The target is shikimate kinase, the enzyme that phosphorylates shikimate on the route to the aromatic amino acids, here in a sequence from Anthocerotibacteraceae. The binder is a nanobody that meets it on a mixed surface. One part is a greasy strip between two helices, with V38, A42, L61, V65 and L69 interspersed with the glutamines Q41, Q64 and Q68. Beside it lies a more polar edge, where strand residues Q31 and F33 sit near a loop carrying Y72, P73 and R74. The chemical problem is to fill the greasy strip without stranding the polar groups around it, and to do so with loops that must all fit at once.

The structures and the effect of each mutation are inferred from a structure prediction model's view of the interface; none of this is measured.

Target sequence: MLKNSNVYLIGMMGAGKTAVGRLLARRLGYQFFDTDTVMKQATGQTITQLFAQGEASFRALETQVLQQLAPYPRLVVATGGGIVLARENWAQLHSGLVVWLDAPVDLLWQRVSPDIEARPLAQAGLEHFTQMFNQRVSLYRQADVIIDGAGSVEEVCIRTLQGIQERIEQDRPYIEEHLGR

Starting nanobody: DVQLVESGGGSVQAGGSLRLSCAASGKTSSIYIMGWFRQAPGKEREGVAAGYLASGTTYYADSVKGRFTVSLDNAENTVYLQMNSLKPEDTALYYCAASSSLLDIPGRWPNYDYWGQGTQVTVSS

Folding the sequences together gives this model.
Amino acid sequence: MLKNSNVYLIGMMGAGKTAVGRLLARRLGYQFFDTDTVMKQATGQTITQLFAQGEASFRALETQVLQQLAPYPRLVVATGGGIVLARENWAQLHSGLVVWLDAPVDLLWQRVSPDIEARPLAQAGLEHFTQMFNQRVSLYRQADVIIDGAGSVEEVCIRTLQGIQERIEQDRPYIEEHLGR
Amino acid sequence: DVQLVESGGGSVQAGGSLRLSCAASGKTSSIYIMGWFRQAPGKEREGVAAGYLASGTTYYADSVKGRFTVSLDNAENTVYLQMNSLKPEDTALYYCAASSSLLDIPGRWPNYDYWGQGTQVTVSS
């Protein structure tokens, strides 16, 4: 049982965090947030416009959004692909359950290229996108649960639910099983 | 700090209209959401309408949907409440409020850091 812990979805752009996150929140009876959507609503600017003002200021706003979400219970939060880069974000992420939606870089690129104008870090092409993935993968591996993000939104959501359940059972205290009788 | 000044309250007959305004001054750079609350005698304060200053995204209590319109002027740090088809049940002290929260949580009103003094709206039958 999650005991009202938040679920943070991490992974590269194109991993399906928003679509899977919405369905996951519905299945859990949780509320859904997307950190990019929060930033857009609060500032009235697109992600491209925010990045144009400087990556450092974008990352600072992203950290503020995460900090304000974390005290609320029962959230599924889809995060930006770069949320893992700021060390201070990990204190907030680990207050809940961190789920990496993993997919091959070619599949991720295939999913982002039709909407490349909305994704400033993807605009530098496939080679740069692959370098970003490779630079981030070791950080994504720090997730509590790693889910194969290939397939339909429903298939990935079911895998995510199963992976969460398996992780909770794996972490159940040995002493409770041994002494709680 | 942030100061909120309401105006536009008054008395009107049922079916009438009023427009409230509220201007924020002071350290307004951290204010993302402005809105309106009301409190009738003997009742708890309730949210009426609110929105994001910069994006203009708005939300309303069910009791006022279709009758009230909130609008926001980011350049002036000002929120407006156009109240149409007023009913005696709308009689209340109306408060402007402002929030440093970045968040809009569905079904909940954000925590508000700053409050105006209130402006009276009275709707006679």

Residue numbers run sequentially along each chain as shown, not by an antibody numbering scheme.

In the starting model, the binder's CDR3 does most of the work. L102 and L103 sit on the helices, I105 packs against F33 and Y72, and the backbone of P106 hydrogen-bonds to Q31. CDR2 adds Y52, A54 and S55 around Q41, A42 and T43, and Y32 in CDR1 covers A42. This nanobody is the first current lead.

## Variant 1: L103Y

L103Y is predicted to make binding much weaker, so the current lead stays. In the lead, the binder's L103 packs against V38, Q68 and L69, a largely greasy spot on the target's helices. The model does not place Y103 with any confidence, so its new contacts cannot be read. A plausible reason is size and polarity: tyrosine is bulkier than leucine and brings a hydroxyl into a place that leucine fills with plain hydrocarbon.

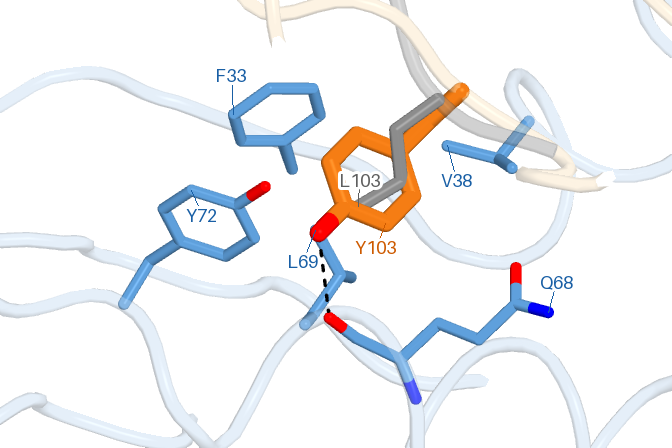
Close-up of L103Y, with target residues F33, V38, Q68, L69 and Y72 in blue, the old side chain in gray and the new one in orange. Only one of the repeated predictions is pictured each time, with dashes for its possible hydrogen bonds; the text counts only contacts that most of the models share.

## Variant 2: L102Y

L102Y: probably a neutral change, by prediction, and it is not carried forward. The binder's L102 is the neighbor of L103 but faces a different set of target residues, packing on A42, L61, Q64, V65 and Q68 while its backbone hydrogen-bonds to Q68. Y102 keeps all of that in the model and adds a side-chain hydrogen bond to Q64. The likely inference is that this more mixed patch, with two glutamines among its greasy residues, accepts an aromatic ring with a hydroxyl as readily as it accepts leucine. The extra hydrogen bond brings no predicted gain.

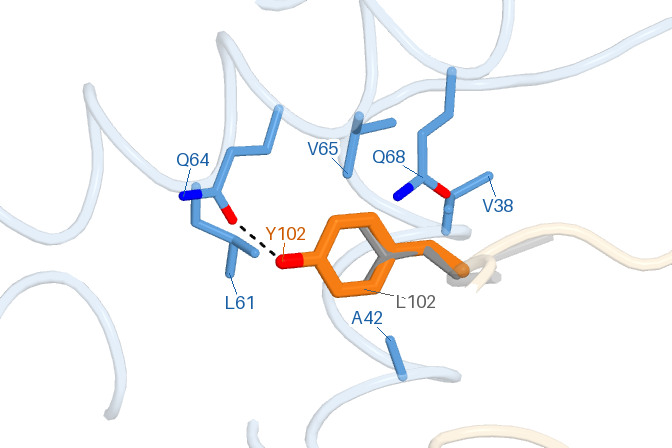
Close-up of L102Y, with target residues V38, A42, L61, Q64, V65 and Q68.

## Variant 3: Y52L

In terms of binding, Y52L is predicted to be a large step backward from the current lead, which stays unchanged. Y52 in the binder's CDR2 lies over Q41 and A42 on the target. L52 has no reliably modelled position, so what replaces those contacts is unknown. Leucine is greasy enough for A42, but it lacks both the flat aromatic ring and the hydroxyl of tyrosine. Losing one or both probably matters beside a polar residue such as Q41, though this variant alone cannot say which.

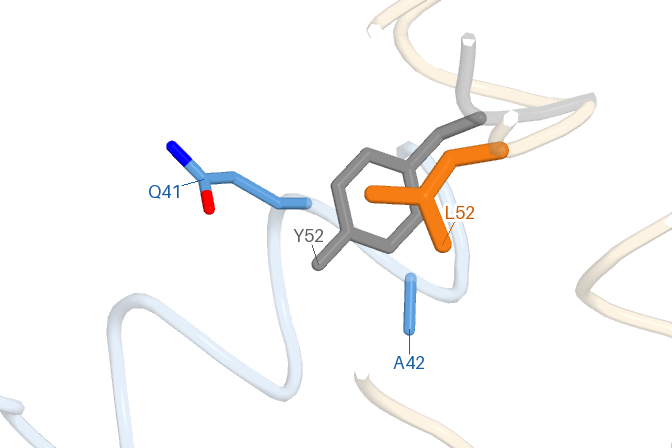
Close-up of Y52L, with target residues Q41 and A42.

## Variant 4: R108Y

R108Y is likely an improvement by the model's reckoning, and it becomes the current lead. R108 sits late in the binder's CDR3, near the target's polar edge, and in the previous lead it makes no steady contact with the target. Y108 packs against Y72 and P73. Aromatic rings commonly pack well against other rings and against proline, so the gain plausibly comes from turning an idle side chain into one that covers this loop.

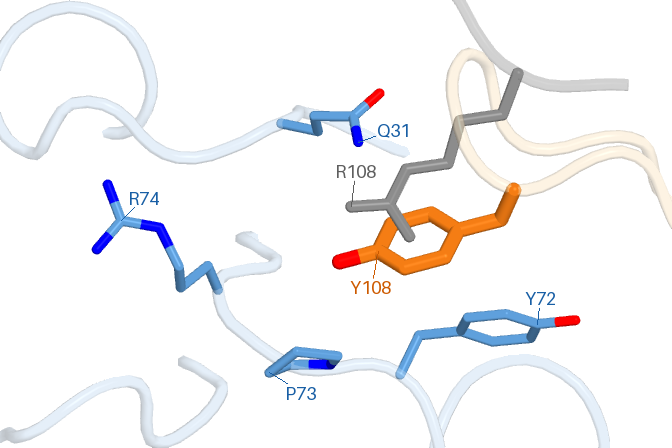
Close-up of R108Y, with target residues Q31, Y72, P73 and R74.

## Variant 5: Y52F

In the modelled complex, the Y52F variant binds less favorably than the current lead, and it is set aside. This mutation removes only the hydroxyl from the binder's Y52 and leaves the ring. F52 still packs on Q41 and A42, just as tyrosine does, so the listed contacts do not account for the loss. The inference is that the hydroxyl itself has value here, perhaps because it keeps the residue's edge polar, although no hydrogen bond to the target is seen. The predicted penalty is smaller than for Y52L, which suggests that the ring matters too.

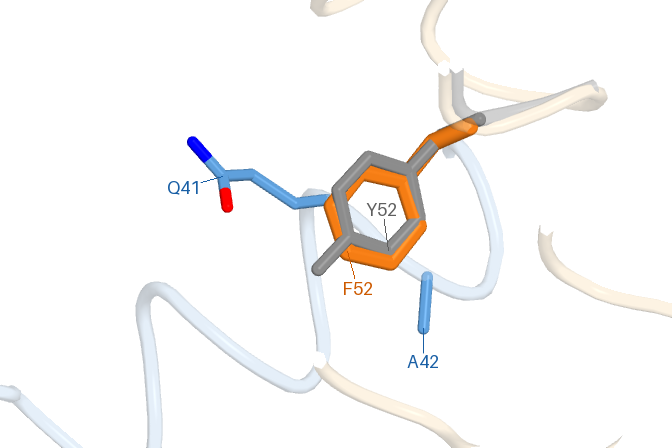
Close-up of Y52F, with target residues Q41 and A42.

## Variant 6: S101A

For binding to the target, S101A is predicted to be inconsequential, and the current lead stands. S101 lies in the binder's CDR3 just before the two leucines, yet it only grazes Q68 on the target. A101 does the same. Swapping a small polar side chain for a small greasy one costs little when neither is engaged, which is the simplest reading of this result.

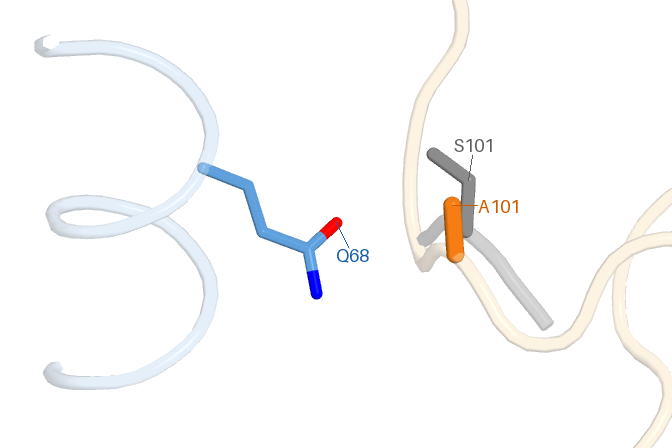
Close-up of S101A, with target residue Q68.

## Variant 7: S55N

S55N is predicted to make binding much weaker, and it is not kept. In the current lead, the side chain of the binder's S55 hydrogen-bonds to the backbone of Q41 and also packs against that residue. N55 could in principle hydrogen-bond as well, but the model finds no trustworthy placement for it. Asparagine is larger than serine, so the likely problem is room: the spot beside Q41 seems to suit a short side chain.

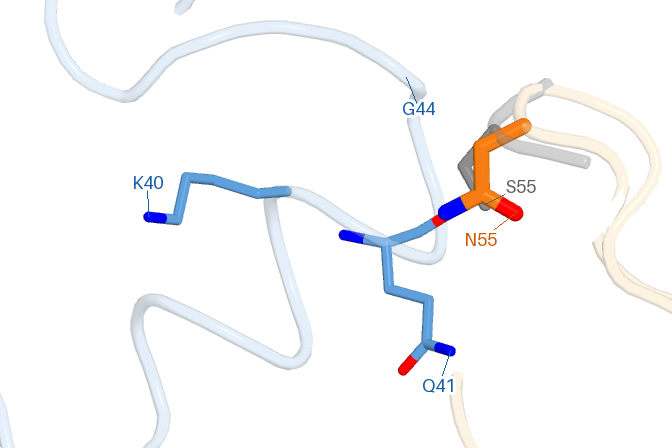
Close-up of S55N, with target residues K40, Q41 and G44.

## Variant 8: S55G

S55G: probably a worse binder, by prediction, so S55 remains in the current lead. Here the binder's side chain is removed rather than enlarged. G55 has only slight contact with Q41, and the serine's hydrogen bond to the Q41 backbone is gone. Elsewhere, the backbone of the binder's S100 picks up a hydrogen bond to Q68, which does not make up the difference. The inference is that the small hydroxyl of serine earns its place. The predicted loss is milder than for S55N, so an empty space appears less damaging here than an oversized side chain.

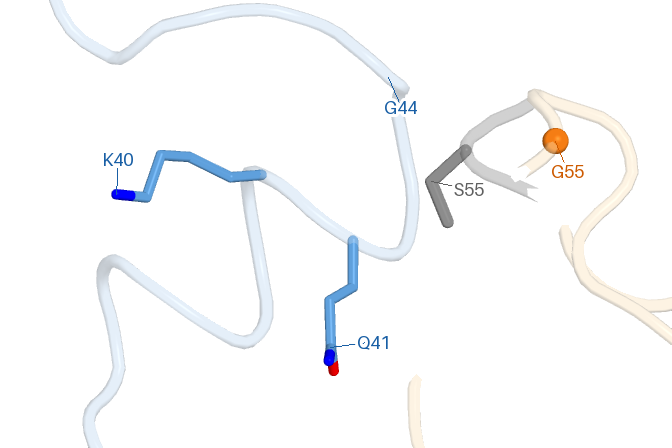
Close-up of S55G, with target residues K40, Q41 and G44.

## Variant 9: Y59Q

In terms of binding, Y59Q is predicted to be neither a gain nor a loss relative to the current lead, and it is not adopted. Y59 belongs to the binder's CDR2 but has no lasting contact with the target, and neither does Q59. Replacing an aromatic side chain with a polar one is a considerable chemical change, yet at a position that does not engage the target, it plausibly has little to act on.

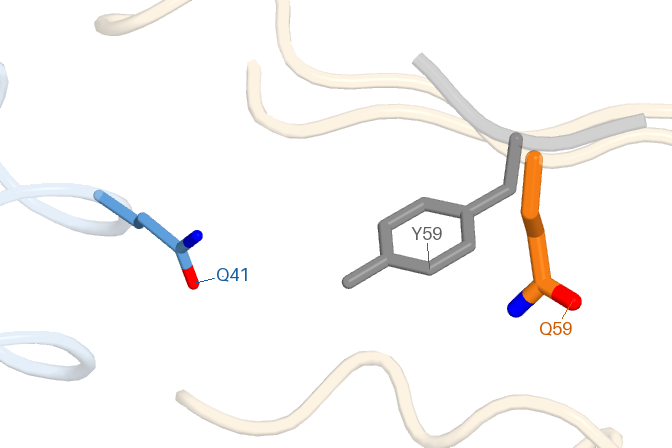
Close-up of Y59Q, with target residue Q41.

## Variant 10: Y32E

Y32E is likely a major setback in the model, and the current lead keeps its tyrosine. The binder's Y32, in CDR1, packs on A42. E32 makes no steady contact with the target, and the disturbance spreads: A54 no longer packs on T43, S55 no longer packs on Q41, and L102 lets go of L61. A new hydrogen bond from the binder's N111 to Y72 does not compensate. The inference is that a negative charge suits this position poorly, though the contacts do not identify a target group that repels it.

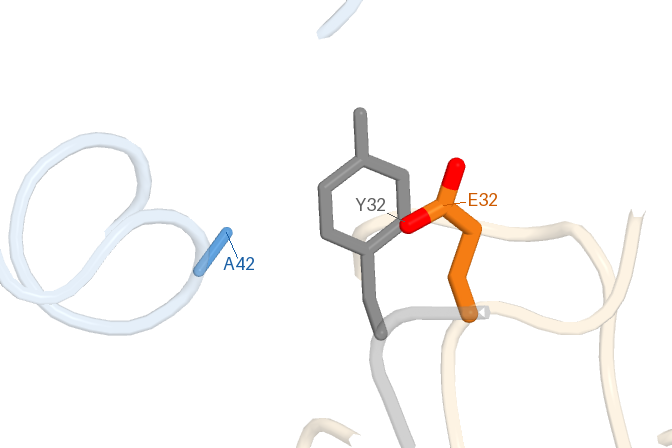
Close-up of Y32E, with target residue A42.

## Variant 11: A54I

In the modelled complex, the A54I variant binds far less favorably than the current lead, and it is dropped. A54 is a small CDR2 residue of the binder that packs on T43 of the target. I54 has no dependable modelled position. Isoleucine is greasy like alanine but much bulkier, so crowding is the likeliest explanation: this stretch of CDR2 seems to sit too close to the helix for a larger side chain.

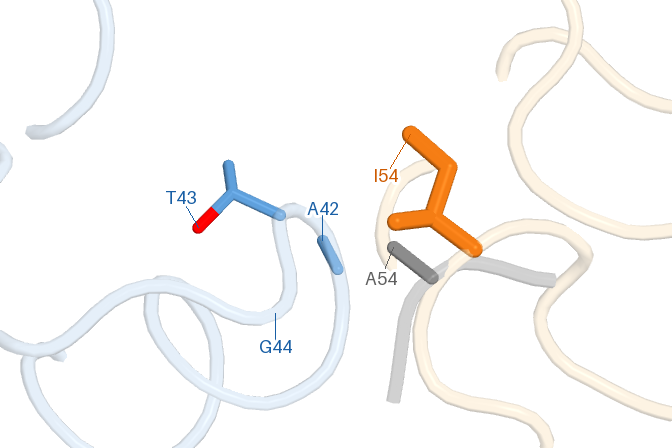
Close-up of A54I, with target residues A42, T43 and G44.

## Variant 12: Y32R

For binding to the target, Y32R is predicted to be beneficial, and it becomes the current lead, carrying R32 together with Y108. The contacts do not explain the gain. The binder's Y32 packs on A42, while R32 hardly meets it. Set beside Y32E, the result suggests that charge matters at this position, with positive favored and negative disfavored, but no specific partner on the target is seen.

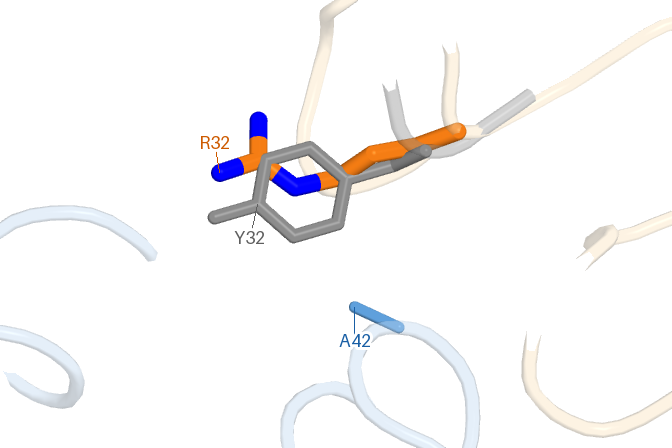
Close-up of Y32R, with target residue A42.

## Variant 13: Y108F

Y108F is predicted to make binding no different, so the current lead stays. In this lead, the binder's Y108 packs on Y72 and P73, and its side chain hydrogen-bonds to the P73 backbone and to R74. F108 keeps the packing but loses both hydrogen bonds. That the prediction barely moves suggests the aromatic ring supplies most of what tyrosine offers here, and the hydroxyl little.

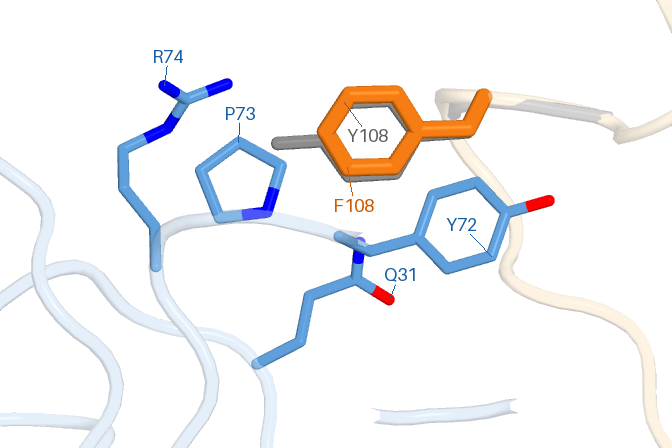
Close-up of Y108F, with target residues Q31, Y72, P73 and R74.

## Variant 14: Y108R

Y108R: probably a better binder, by prediction, and it becomes the current lead. The mutation restores the arginine of the starting nanobody, now alongside R32. R108 gives up the packing on Y72 and P73, but its side chain hydrogen-bonds to Q31 and to the P73 backbone. It also lies close to R74, a like charge that should count against it. The inference is that the polar contacts outweigh that cost. The same arginine makes no steady contact in the starting model, so its value seems to depend on the rest of the interface.

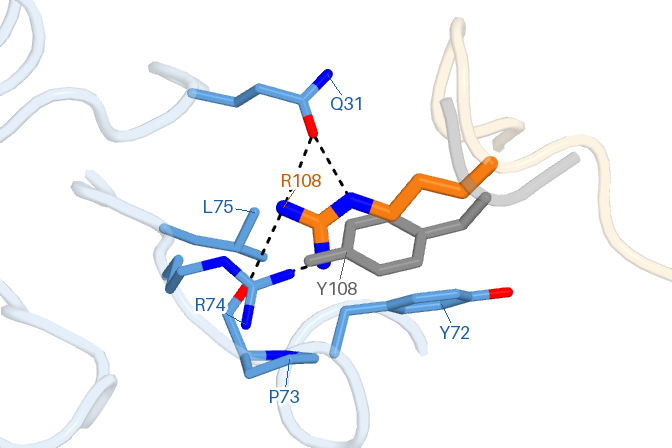
Close-up of Y108R, with target residues Q31, Y72, P73, R74 and L75.

## Variant 15: Y52D

In terms of binding, Y52D is predicted to be a large step backward from the current lead, which is left as it is. The binder's Y52 still covers Q41 and A42 in this lead, and D52 cannot be placed confidently. Aspartate is short and charged and has no ring, so it probably cannot replace tyrosine's cover over A42.

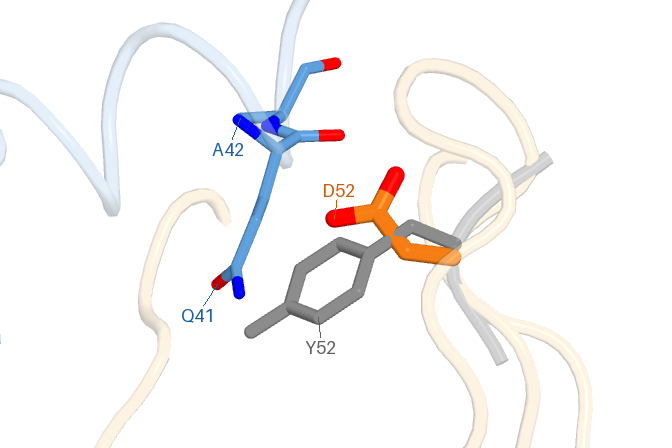
Close-up of Y52D, with the variant laid onto the earlier design's pose and target residues Q41 and A42 drawn.

## The overall best

The best design is the lead that carries R32 and R108. Because position 108 has returned to arginine, it differs from the starting nanobody only by Y32R, yet it is predicted to bind far better.

Final nanobody: DVQLVESGGGSVQAGGSLRLSCAASGKTSSIRIMGWFRQAPGKEREGVAAGYLASGTTYYADSVKGRFTVSLDNAENTVYLQMNSLKPEDTALYYCAASSSLLDIPGRWPNYDYWGQGTQVTVSS

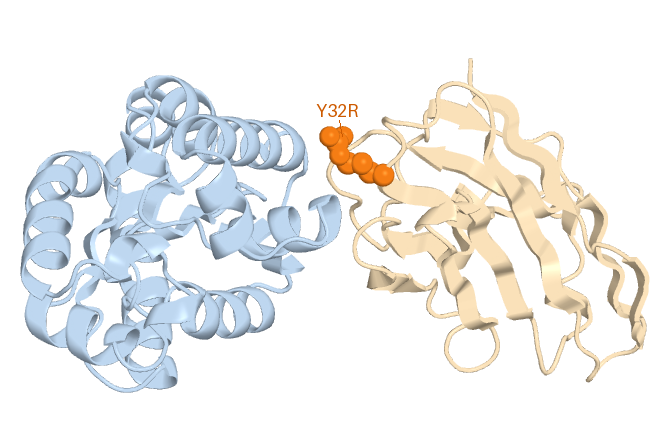
The whole final complex, with the target in pale blue, the binder in pale orange and the side chains that differ from the start as orange spheres.

## What this target wants from a binder

The predictions favor a CDR3 that fills the greasy strip between the helices. Position 103 should stay leucine, against V38, V65, Q68 and L69; tyrosine there is strongly disfavored. Position 102 is more forgiving, and leucine and tyrosine look equivalent. I105, against F33 and Y72, and P106, whose backbone reaches Q31, complete this part of the modelled interface, but neither was varied, so their importance is presumed rather than tested.

CDR2 needs a close, exact fit over Q41, A42 and T43. Position 52 wants tyrosine: phenylalanine keeps the packing but loses ground, and leucine and aspartate lose far more. Position 55 wants a small side chain with a hydroxyl, since glycine is too little and asparagine apparently too much. Position 54 wants to stay small, so bulk is best avoided there.

At position 32, the predictions favor arginine over tyrosine and warn against glutamate, for reasons the contacts leave open. At position 108, the answer depends on context. Tyrosine beats arginine in the starting design, but arginine beats tyrosine once R32 is present, so the two positions are best considered together. Positions 59 and 101 barely engage the target, and the single swaps seen there change little.